Researcher: The target is the KH-like domain of the GTPase Der from Haemophilus influenzae.

Target sequence: QKMTTSLLTRILQMATDEHQPPMIGGRRIKLKYAHPGGYNPPIIVVHGNQMDKLPDSYKRYLSNYYRKSLKIIGSPIRLLFQEGS

Starting nanobody, numbered sequentially along the chain: QVQLVESGGGLVQAGGSLRLSCAASGFTSSIDLMAWFRRAPGKEREFVAAIIFISNATYYADSVKGRFTISRDHAKNTVSLQMNSLRPEDTAVYYCAAIRGGVKFINSPSSYGYWGQGTRVTVSA

The predicted pose of the binder on its target:
């Protein structure tokens, strides 16, 4: 499967629409976009604000969402989160 | 096990340059990402820069963008940090760190399972 920034960001938007990130200090944690970090093995990099406050359970939710959406079978997904842009 | 050894620290005047190196040894084939962190006296460790091994994609803390460059010599299993236009506030012990797989936050020290001993950088006014 070819991973592009547009595809990965679209999947991110679908995932956050289905299950929104939590609010911290009156502000919802914002996941802004995603891009490939590498292809063999596949690495996805997600950029956002307040990434230090994103719960581990939500990170697992996104990992599972990407794995299902990209039909990654039999291997763990590598998902990296980066603060800001 | 992965072992990381930093080198290249020292004393330099403000405006000067320094190049740090981190040699990785042991079972290194599964390293996804390596990073530099730094700890100033009385402060917590802070993220400086990271590089993803298979793509050479790089990430920088805002405080060092445009001044520091992280790079990788694949043949030597070495990651380097070129530090230009150094300032006294860059004074810190610099640590090399690595991630082997998983779902990780690049900017957090808790994401990294392997750490070097640190190398001291002092920038004098």
């Amino acid at each position: 499967q070819k991973m592009t920034t547009s595809l990965l960001t679209r999947i991110l938007q679908m995932a956050t629409d289905e299950h929104q990130p939590p609010m911290i200090g009156g502000r919802r944690i914002k996941l802004k976009y995603a891009h490939p970090g590498g292809y063999n093995p596949p690495i996805i990099v997600v950029h956002g604000n307040q990434m230090d406050k994103l719960p581990d359970s939500y990170k697992r939710y996104l990992s599972n969402y990407y794995r299902k959406s990209l039909k990654i079978i039999g291997s763990p997904i590598r998902l990296l989160f980066q603060e800001g842009s | 096990q992965v072992q990381l050894v930093e080198s290249g620290g020292g004393l330099v005047q403000a405006g000067g340059s320094l190049r740090l190196s981190c040699a990785a040894s042991g079972f290194t084939s599964s390293i996804d990402l390596m990073a530099w962190f730094r700890r100033a006296p009385g402060k917590e460790r802070e993220f400086v820069a990271a590089i993803i091994f298979i793509s050479n994609a790089t990430y920088y803390a805002d405080s060092v963008k445009g001044r520091f460059t992280i790079s990788r010599d694949h043949a030597k299993n070495t990651v380097s940090l070129q530090m230009n236009s150094l300032r006294p506030e860059d004074t810190a012990v610099y640590y090399c760190a690595a991630i082997r797989g998983g779902v990780k936050f690049i900017n957090s020290p808790s994401s990294y399972g392997y750490w070097g001993q640190g190398t001291r950088v002092t920038v004098s006014a």

Modeller: Every structure and outcome here is a computed prediction, and none rests on measurement.

Researcher: The first mutation is binder Ile106 to Leu, in CDR3. The isoleucine rests against target Leu80, and its backbone hydrogen-bonds to that of Phe81. Is the variant better than the start, worse or tied?

Modeller: Worse, by prediction, so Ile106 stays. There is no reliable pose from which to read new contacts. Leucine is the same size but branches differently, so shape may matter here.

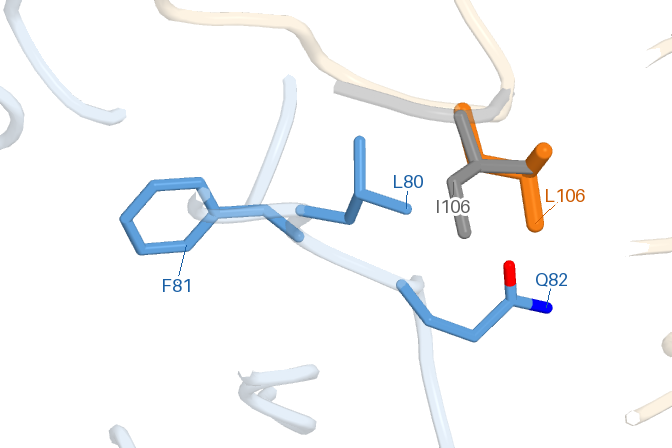
Binder Ile106 to Leu, overlaid on the earlier pose, with the old side chain gray, the new one orange, and target Leu80, Phe81 and Gln82 blue. Throughout, dashed lines are the polar contacts of just the one model drawn; the text goes by what most predictions agree on, which may be fewer bonds.

Researcher: Binder Asn107 hydrogen-bonds to the backbone of target Glu83. I need a design at least as good as the start. Does Asn107 to Tyr clear that bar?

Modeller: No, it is predicted to fall short. Its placement is uncertain, but a bulky ring may be unable to reproduce the short amide's hydrogen bond.

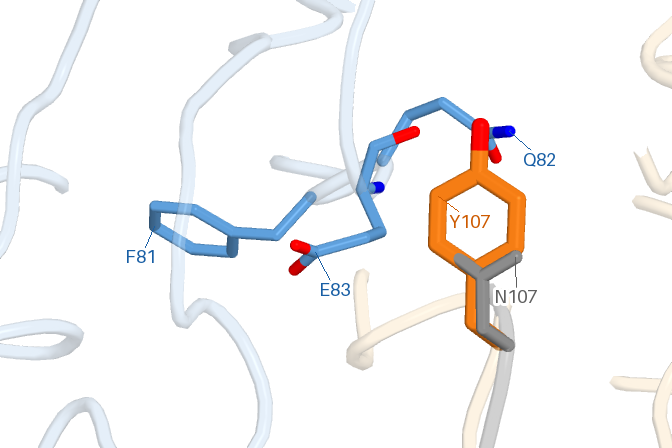
Binder Asn107 to Tyr, overlaid on the earlier pose, beside target Phe81, Gln82 and Glu83.

Researcher: Binder Phe105 touches target Met51, Asp52, Phe81, Gln82 and Glu83. Which ranks higher, Phe105 to Asn or the start?

Modeller: The variant is predicted to bind more strongly and becomes the best design so far. Asn105 trades that packing for a hydrogen bond to the backbone of target Met51. A small polar group may suit this acid-flanked spot better than a ring.

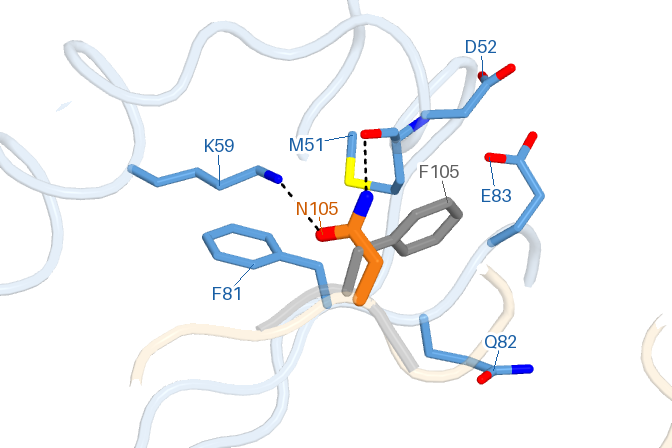
Binder Phe105 to Asn among target Met51, Asp52, Lys59, Phe81, Gln82 and Glu83.

Researcher: In CDR2, binder Ala57 has no steady contact with the target. Would you tag Ala57 to Ile as better, worse or a tie?

Modeller: Far better in the prediction, and it is carried forward. Ile57 reaches target His35 and Gly37, although binder Tyr59 loses contact with target Val45. The larger hydrophobic side chain probably covers strand surface that alanine leaves open.

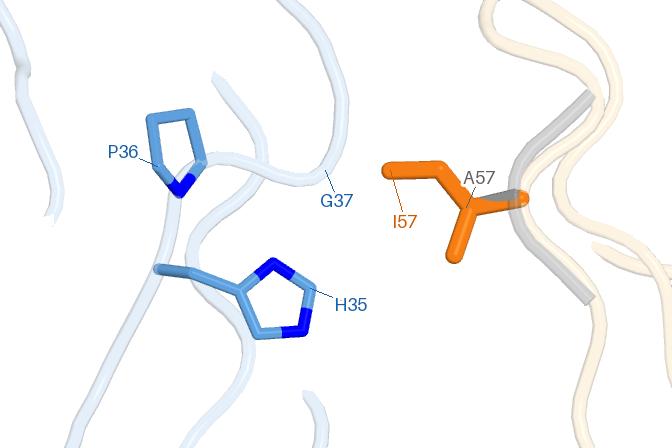
Binder Ala57 to Ile beside target His35, Pro36 and Gly37.

Researcher: Binder Ile106 to Trp replaces the residue that touches target Leu80 and pairs with the Phe81 backbone. Does it at least match the best design so far?

Modeller: No, it is predicted to fall far short. No dependable pose emerges, though the indole may be too large to fit while the backbones stay paired.

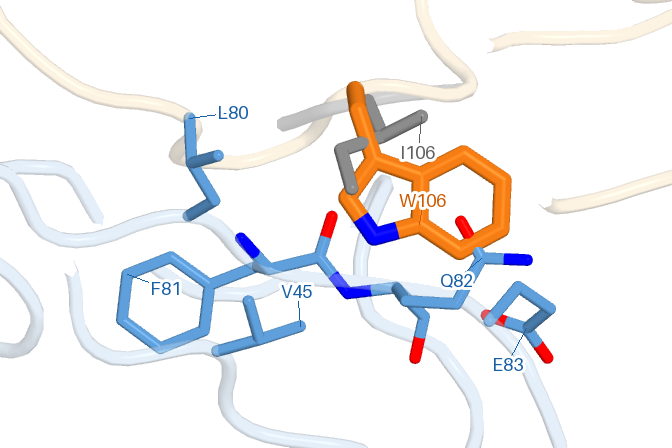
Binder Ile106 to Trp, overlaid on the earlier pose, near target Val45 and Leu80 through Glu83.

Researcher: Binder Ile52, in CDR2, lies against target Gly37 and Leu80. How does Ile52 to Leu rank against the best design so far?

Modeller: The existing design has stronger predicted binding. Leu52 keeps target Gly37 but loses Leu80, which binder Ile99 now touches. Binder Ile54 also loses target Gly38 and Ile43, and binder Ile57 loses Gly37, suggesting that the altered branching unsettles the loop.

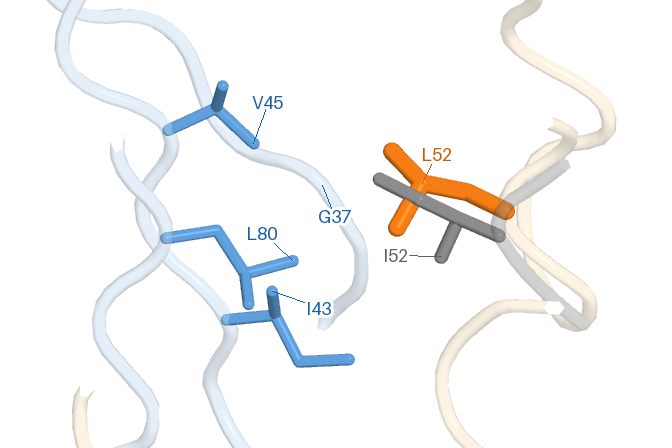
Binder Ile52 to Leu with target Gly37, Ile43, Val45 and Leu80.

Researcher: Binder Asn107 now touches target Glu83 and hydrogen-bonds to its backbone and to Gln82. Is Asn107 to Leu better, worse or tied?

Modeller: Far worse, as modelled. Leucine touches both residues but bonds to neither, while binder Ile57 loses target His35 and binder Tyr59 loses target His47. Since leucine is close to asparagine in size, the missing polar group is a likely cause.

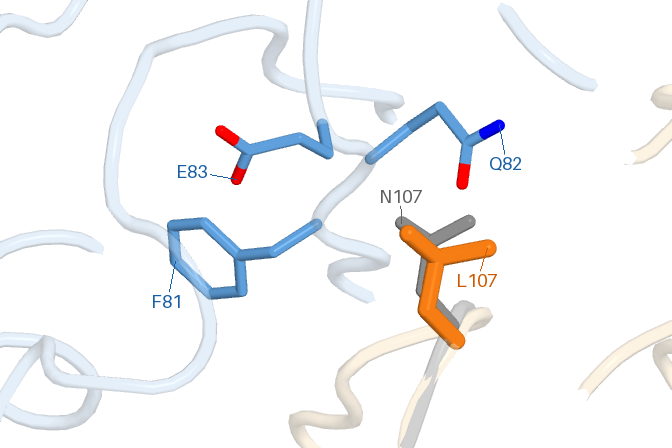
Binder Asn107 to Leu beside target Phe81, Gln82 and Glu83.

Researcher: Binder Asn105 bonds to the backbone of target Met51. Does Asn105 to Val meet the standard of the best design so far?

Modeller: Yes, it is predicted to match it, though a tie leaves Asn105 in place. Valine nestles against target Met51 and Phe81, while binder Asn107 loses its hydrogen bonds to target Gln82 and Glu83. Added packing may offset the lost bonds.

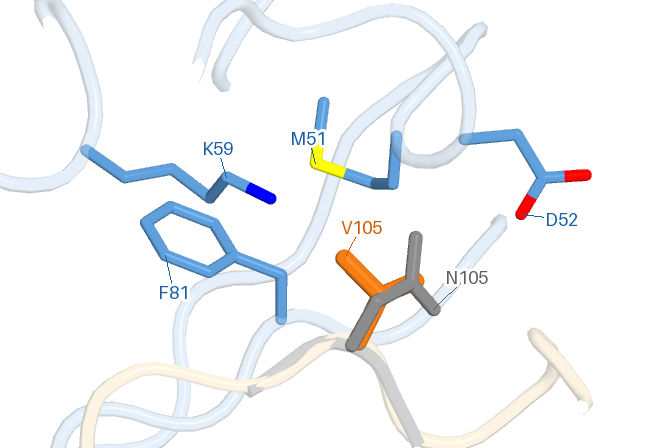
Binder Asn105 to Val with target Met51, Asp52, Lys59 and Phe81.

Researcher: Binder Ile57 covers target His35 and Gly37. Which comes out ahead, Ile57 to Gly or the best design so far?

Modeller: The design with isoleucine is expected to bind far more strongly. Glycine makes no lasting contact, and binder Tyr59 loses a hydrogen bond to target His35 while regaining Val45. As with alanine, there seems to be too little side chain to cover the strand or position the tyrosine.

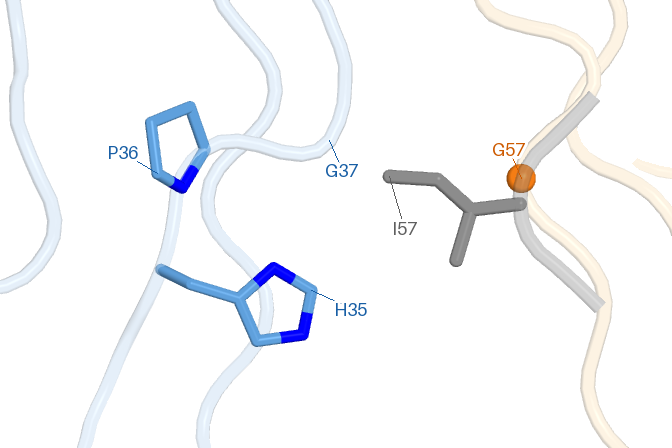
Binder Ile57 to Gly beside target His35, Pro36 and Gly37.

Researcher: Binder Gly101, in CDR3, only grazes target Arg78. Which tag fits Gly101 to Tyr: better, worse or tie?

Modeller: A predicted tie, so glycine stays. The ring lies against target Pro76 and Arg78, but the extra contact brings no clear benefit, for reasons the contacts do not reveal.

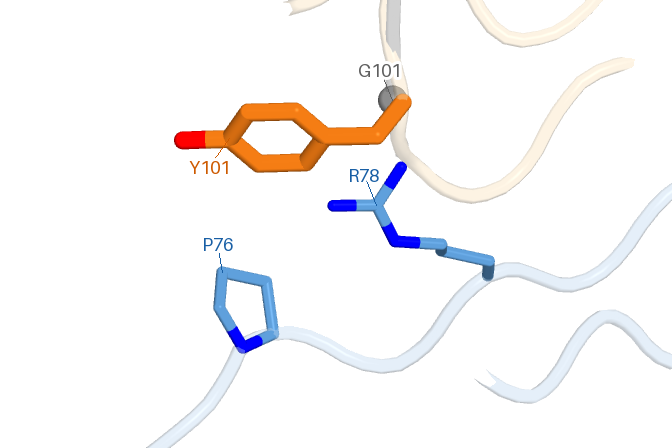
Binder Gly101 to Tyr with target Pro76 and Arg78.

Researcher: Binder Lys104, also in CDR3, makes backbone-to-backbone hydrogen bonds with target Leu79 and Phe81. Does Lys104 to Ile hold level or better?

Modeller: No, its predicted binding is far weaker. The backbone bonds persist and isoleucine adds contact with target Leu80, so the contacts do not explain the drop. Lysine's charge or flexibility may matter.

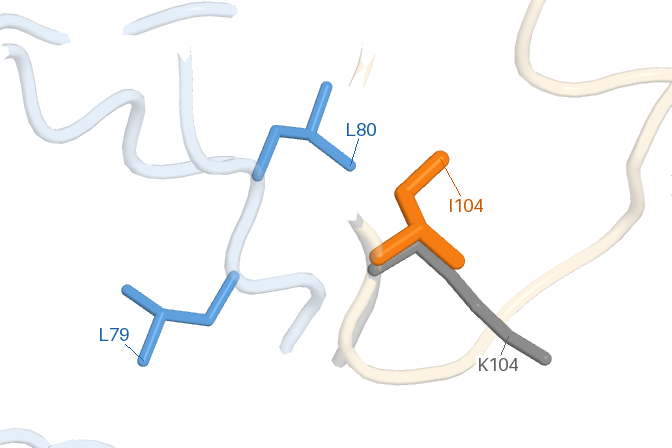
Binder Lys104 to Ile beside target Leu79 and Leu80.

Researcher: Further along CDR3, binder Gly113 makes no stable target contact. Where does Gly113 to Asp rank against the best design so far?

Modeller: The variant appears stronger in the prediction, and Asp113 is kept. It makes no stable contact either, so any explanation is tentative: it could restrain the loop or act through its charge.

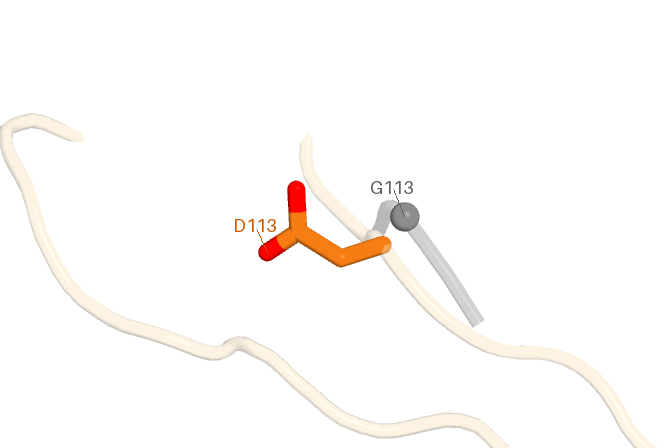
Binder Gly113 to Asp, with no target residue near enough to draw.

Researcher: Binder Lys104 still pairs with the backbone of target Leu79 and Phe81. Is Lys104 to Tyr better, worse or a tie?

Modeller: Far worse, by prediction. Tyrosine keeps the pairing and touches target Leu80. Elsewhere, binder Asp32 loses target Ile43, binder Ile54 loses target Pro41, and binder Asn107 loses its bond to target Gln82. Both replacements remove a flexible, positive side chain, which may be their shared cost.

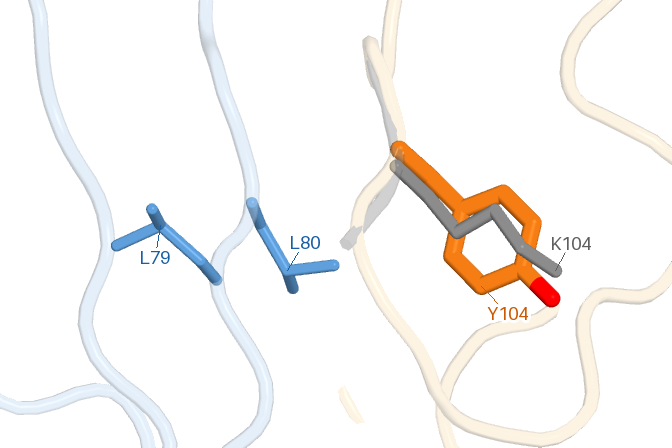
Binder Lys104 to Tyr beside target Leu79 and Leu80.

Researcher: In CDR2, binder Ile54 sits against target Gly38, Pro41 and Ile43. Is Ile54 to Val at least as good as the best design so far?

Modeller: Yes, the predictions are about level, and Ile54 remains. Valine keeps target Gly38 and Pro41 and exchanges Ile43 for Asn40. Its similar branching probably lets it fit the edge of this loop comparably.

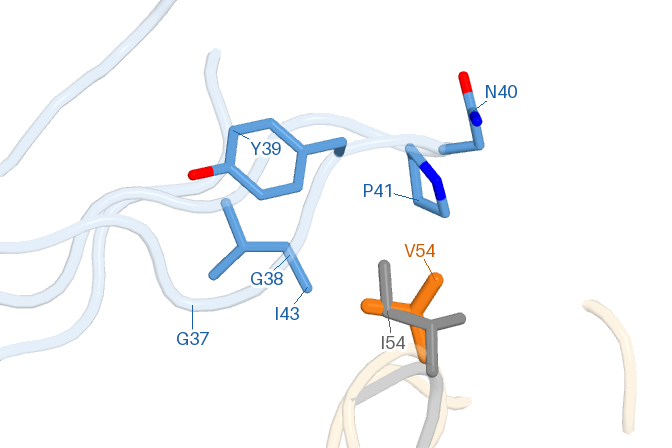
Binder Ile54 to Val with target Gly37 through Pro41 and Ile43.

Researcher: Binder Tyr59, in CDR2, hydrogen-bonds to target His35 and touches His47 and Gln82. Which ranks higher, Tyr59 to Thr or the best design so far?

Modeller: The tyrosine design is predicted to bind more strongly. Threonine touches and hydrogen-bonds to target Gln82 but loses both histidines, and binder Asn107 loses its own bond to Gln82. Threonine seems too short to span these strands.

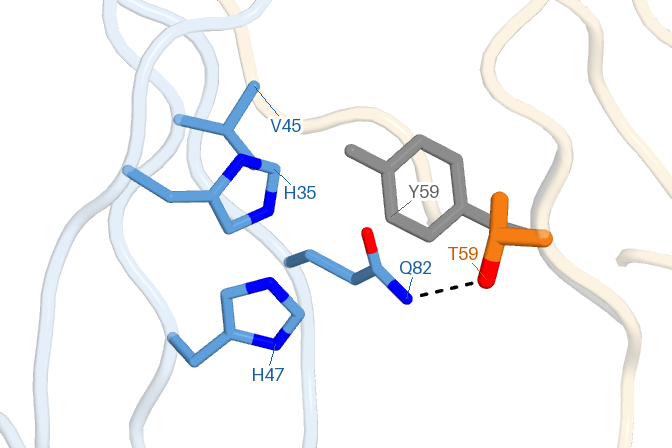
Binder Tyr59 to Thr with target His35, Val45, His47 and Gln82.

Researcher: Binder Ile106 now contacts target Leu80 and Gln82, alongside its backbone bond to Phe81. Does Ile106 to Tyr clear the bar?

Modeller: No, it misses by a wide predicted margin and has no trustworthy pose. Together with leucine and tryptophan, this suggests a site fitted to isoleucine's shape and especially intolerant of large rings.

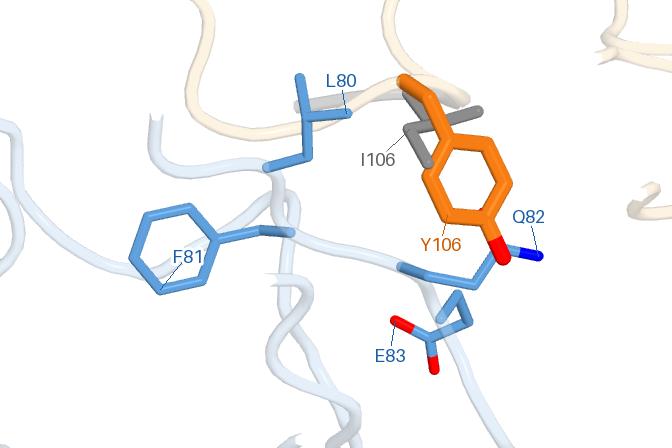
Binder Ile106 to Tyr, overlaid on the earlier pose, near target Leu80 through Glu83.

Researcher: Binder Ile54 to Phe changes the side chain that meets target Gly38, Pro41 and Ile43. Does it equal or beat the best design so far?

Modeller: No, it is computed to be worse. The ring retains only target Pro41, although binder Asn105 gains a hydrogen bond to target Lys59. Phenylalanine probably cannot settle where the compact isoleucine and valine do.

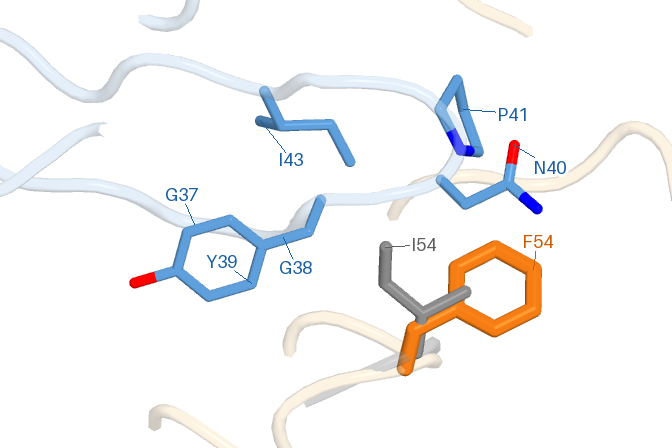
Binder Ile54 to Phe with target Gly37 through Pro41 and Ile43.

Researcher: In CDR1, binder Asp32 touches target Ile43 and Arg78, forming a salt bridge with the arginine. How does Asp32 to Glu rank?

Modeller: The aspartate design has stronger predicted binding. Glutamate keeps the contact and salt bridge with target Arg78 but loses Ile43. Binder Ile54 loses target Pro41, while binder Tyr59 gains target Val45. With the charge unchanged, the extra length probably disturbs nearby packing.

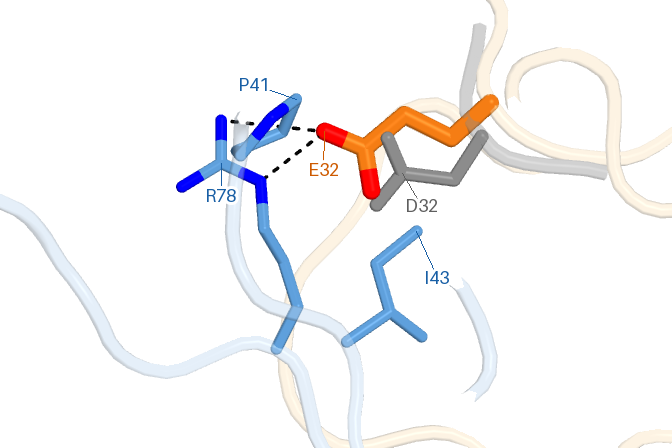
Binder Asp32 to Glu with target Pro41, Ile43 and Arg78.

Researcher: Which design ranks best overall?

Modeller: The one combining binder Phe105 to Asn, Ala57 to Ile and Gly113 to Asp. It is predicted to be far better than the start, and its interface is modelled with confidence.

Its sequence is: QVQLVESGGGLVQAGGSLRLSCAASGFTSSIDLMAWFRRAPGKEREFVAAIIFISNITYYADSVKGRFTISRDHAKNTVSLQMNSLRPEDTAVYYCAAIRGGVKNINSPSSYDYWGQGTRVTVSA

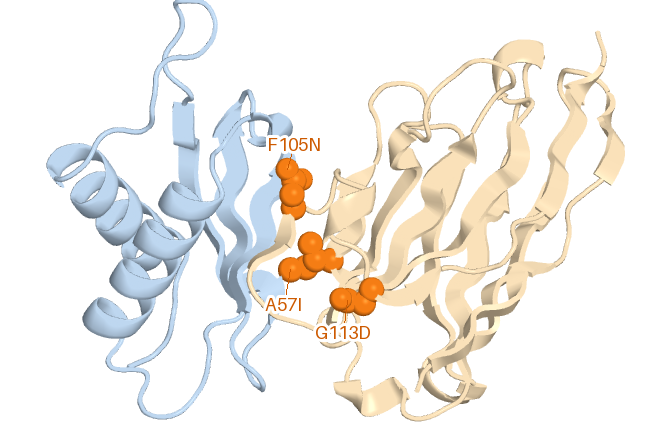
The whole final complex, with the target pale blue, the binder pale orange and the side chains that differ from the start as orange spheres.

Researcher: What does this target want from a binder?

Modeller: The predictions favor a CDR3 that pairs with the target strand at Leu79 and Phe81, through the backbones of binder Gly102, Lys104 and Ile106. On that binder loop they prefer lysine at 104, isoleucine at 106, and asparagine at 107 for hydrogen bonds to target Gln82 and Glu83. Binder position 105 does well with a small residue, asparagine or valine, and Asp113 helps without steady contact.

In the binder's CDR2, they favor compact, branched hydrophobic side chains around target His35 to Ile43: isoleucine at 52 and 57, and isoleucine or valine at 54. Binder Tyr59 supplies the reach to target His35 and His47, and binder Asp32 offers a short acidic partner for target Arg78.

The predictions argue against aromatic rings at binder positions 54 and 104 through 107, leucine at 52, 106 or 107, isoleucine at 104, shrinking 57 or 59, and lengthening 32. Extra contact alone, as at 101 and 104, is no assurance of stronger predicted binding.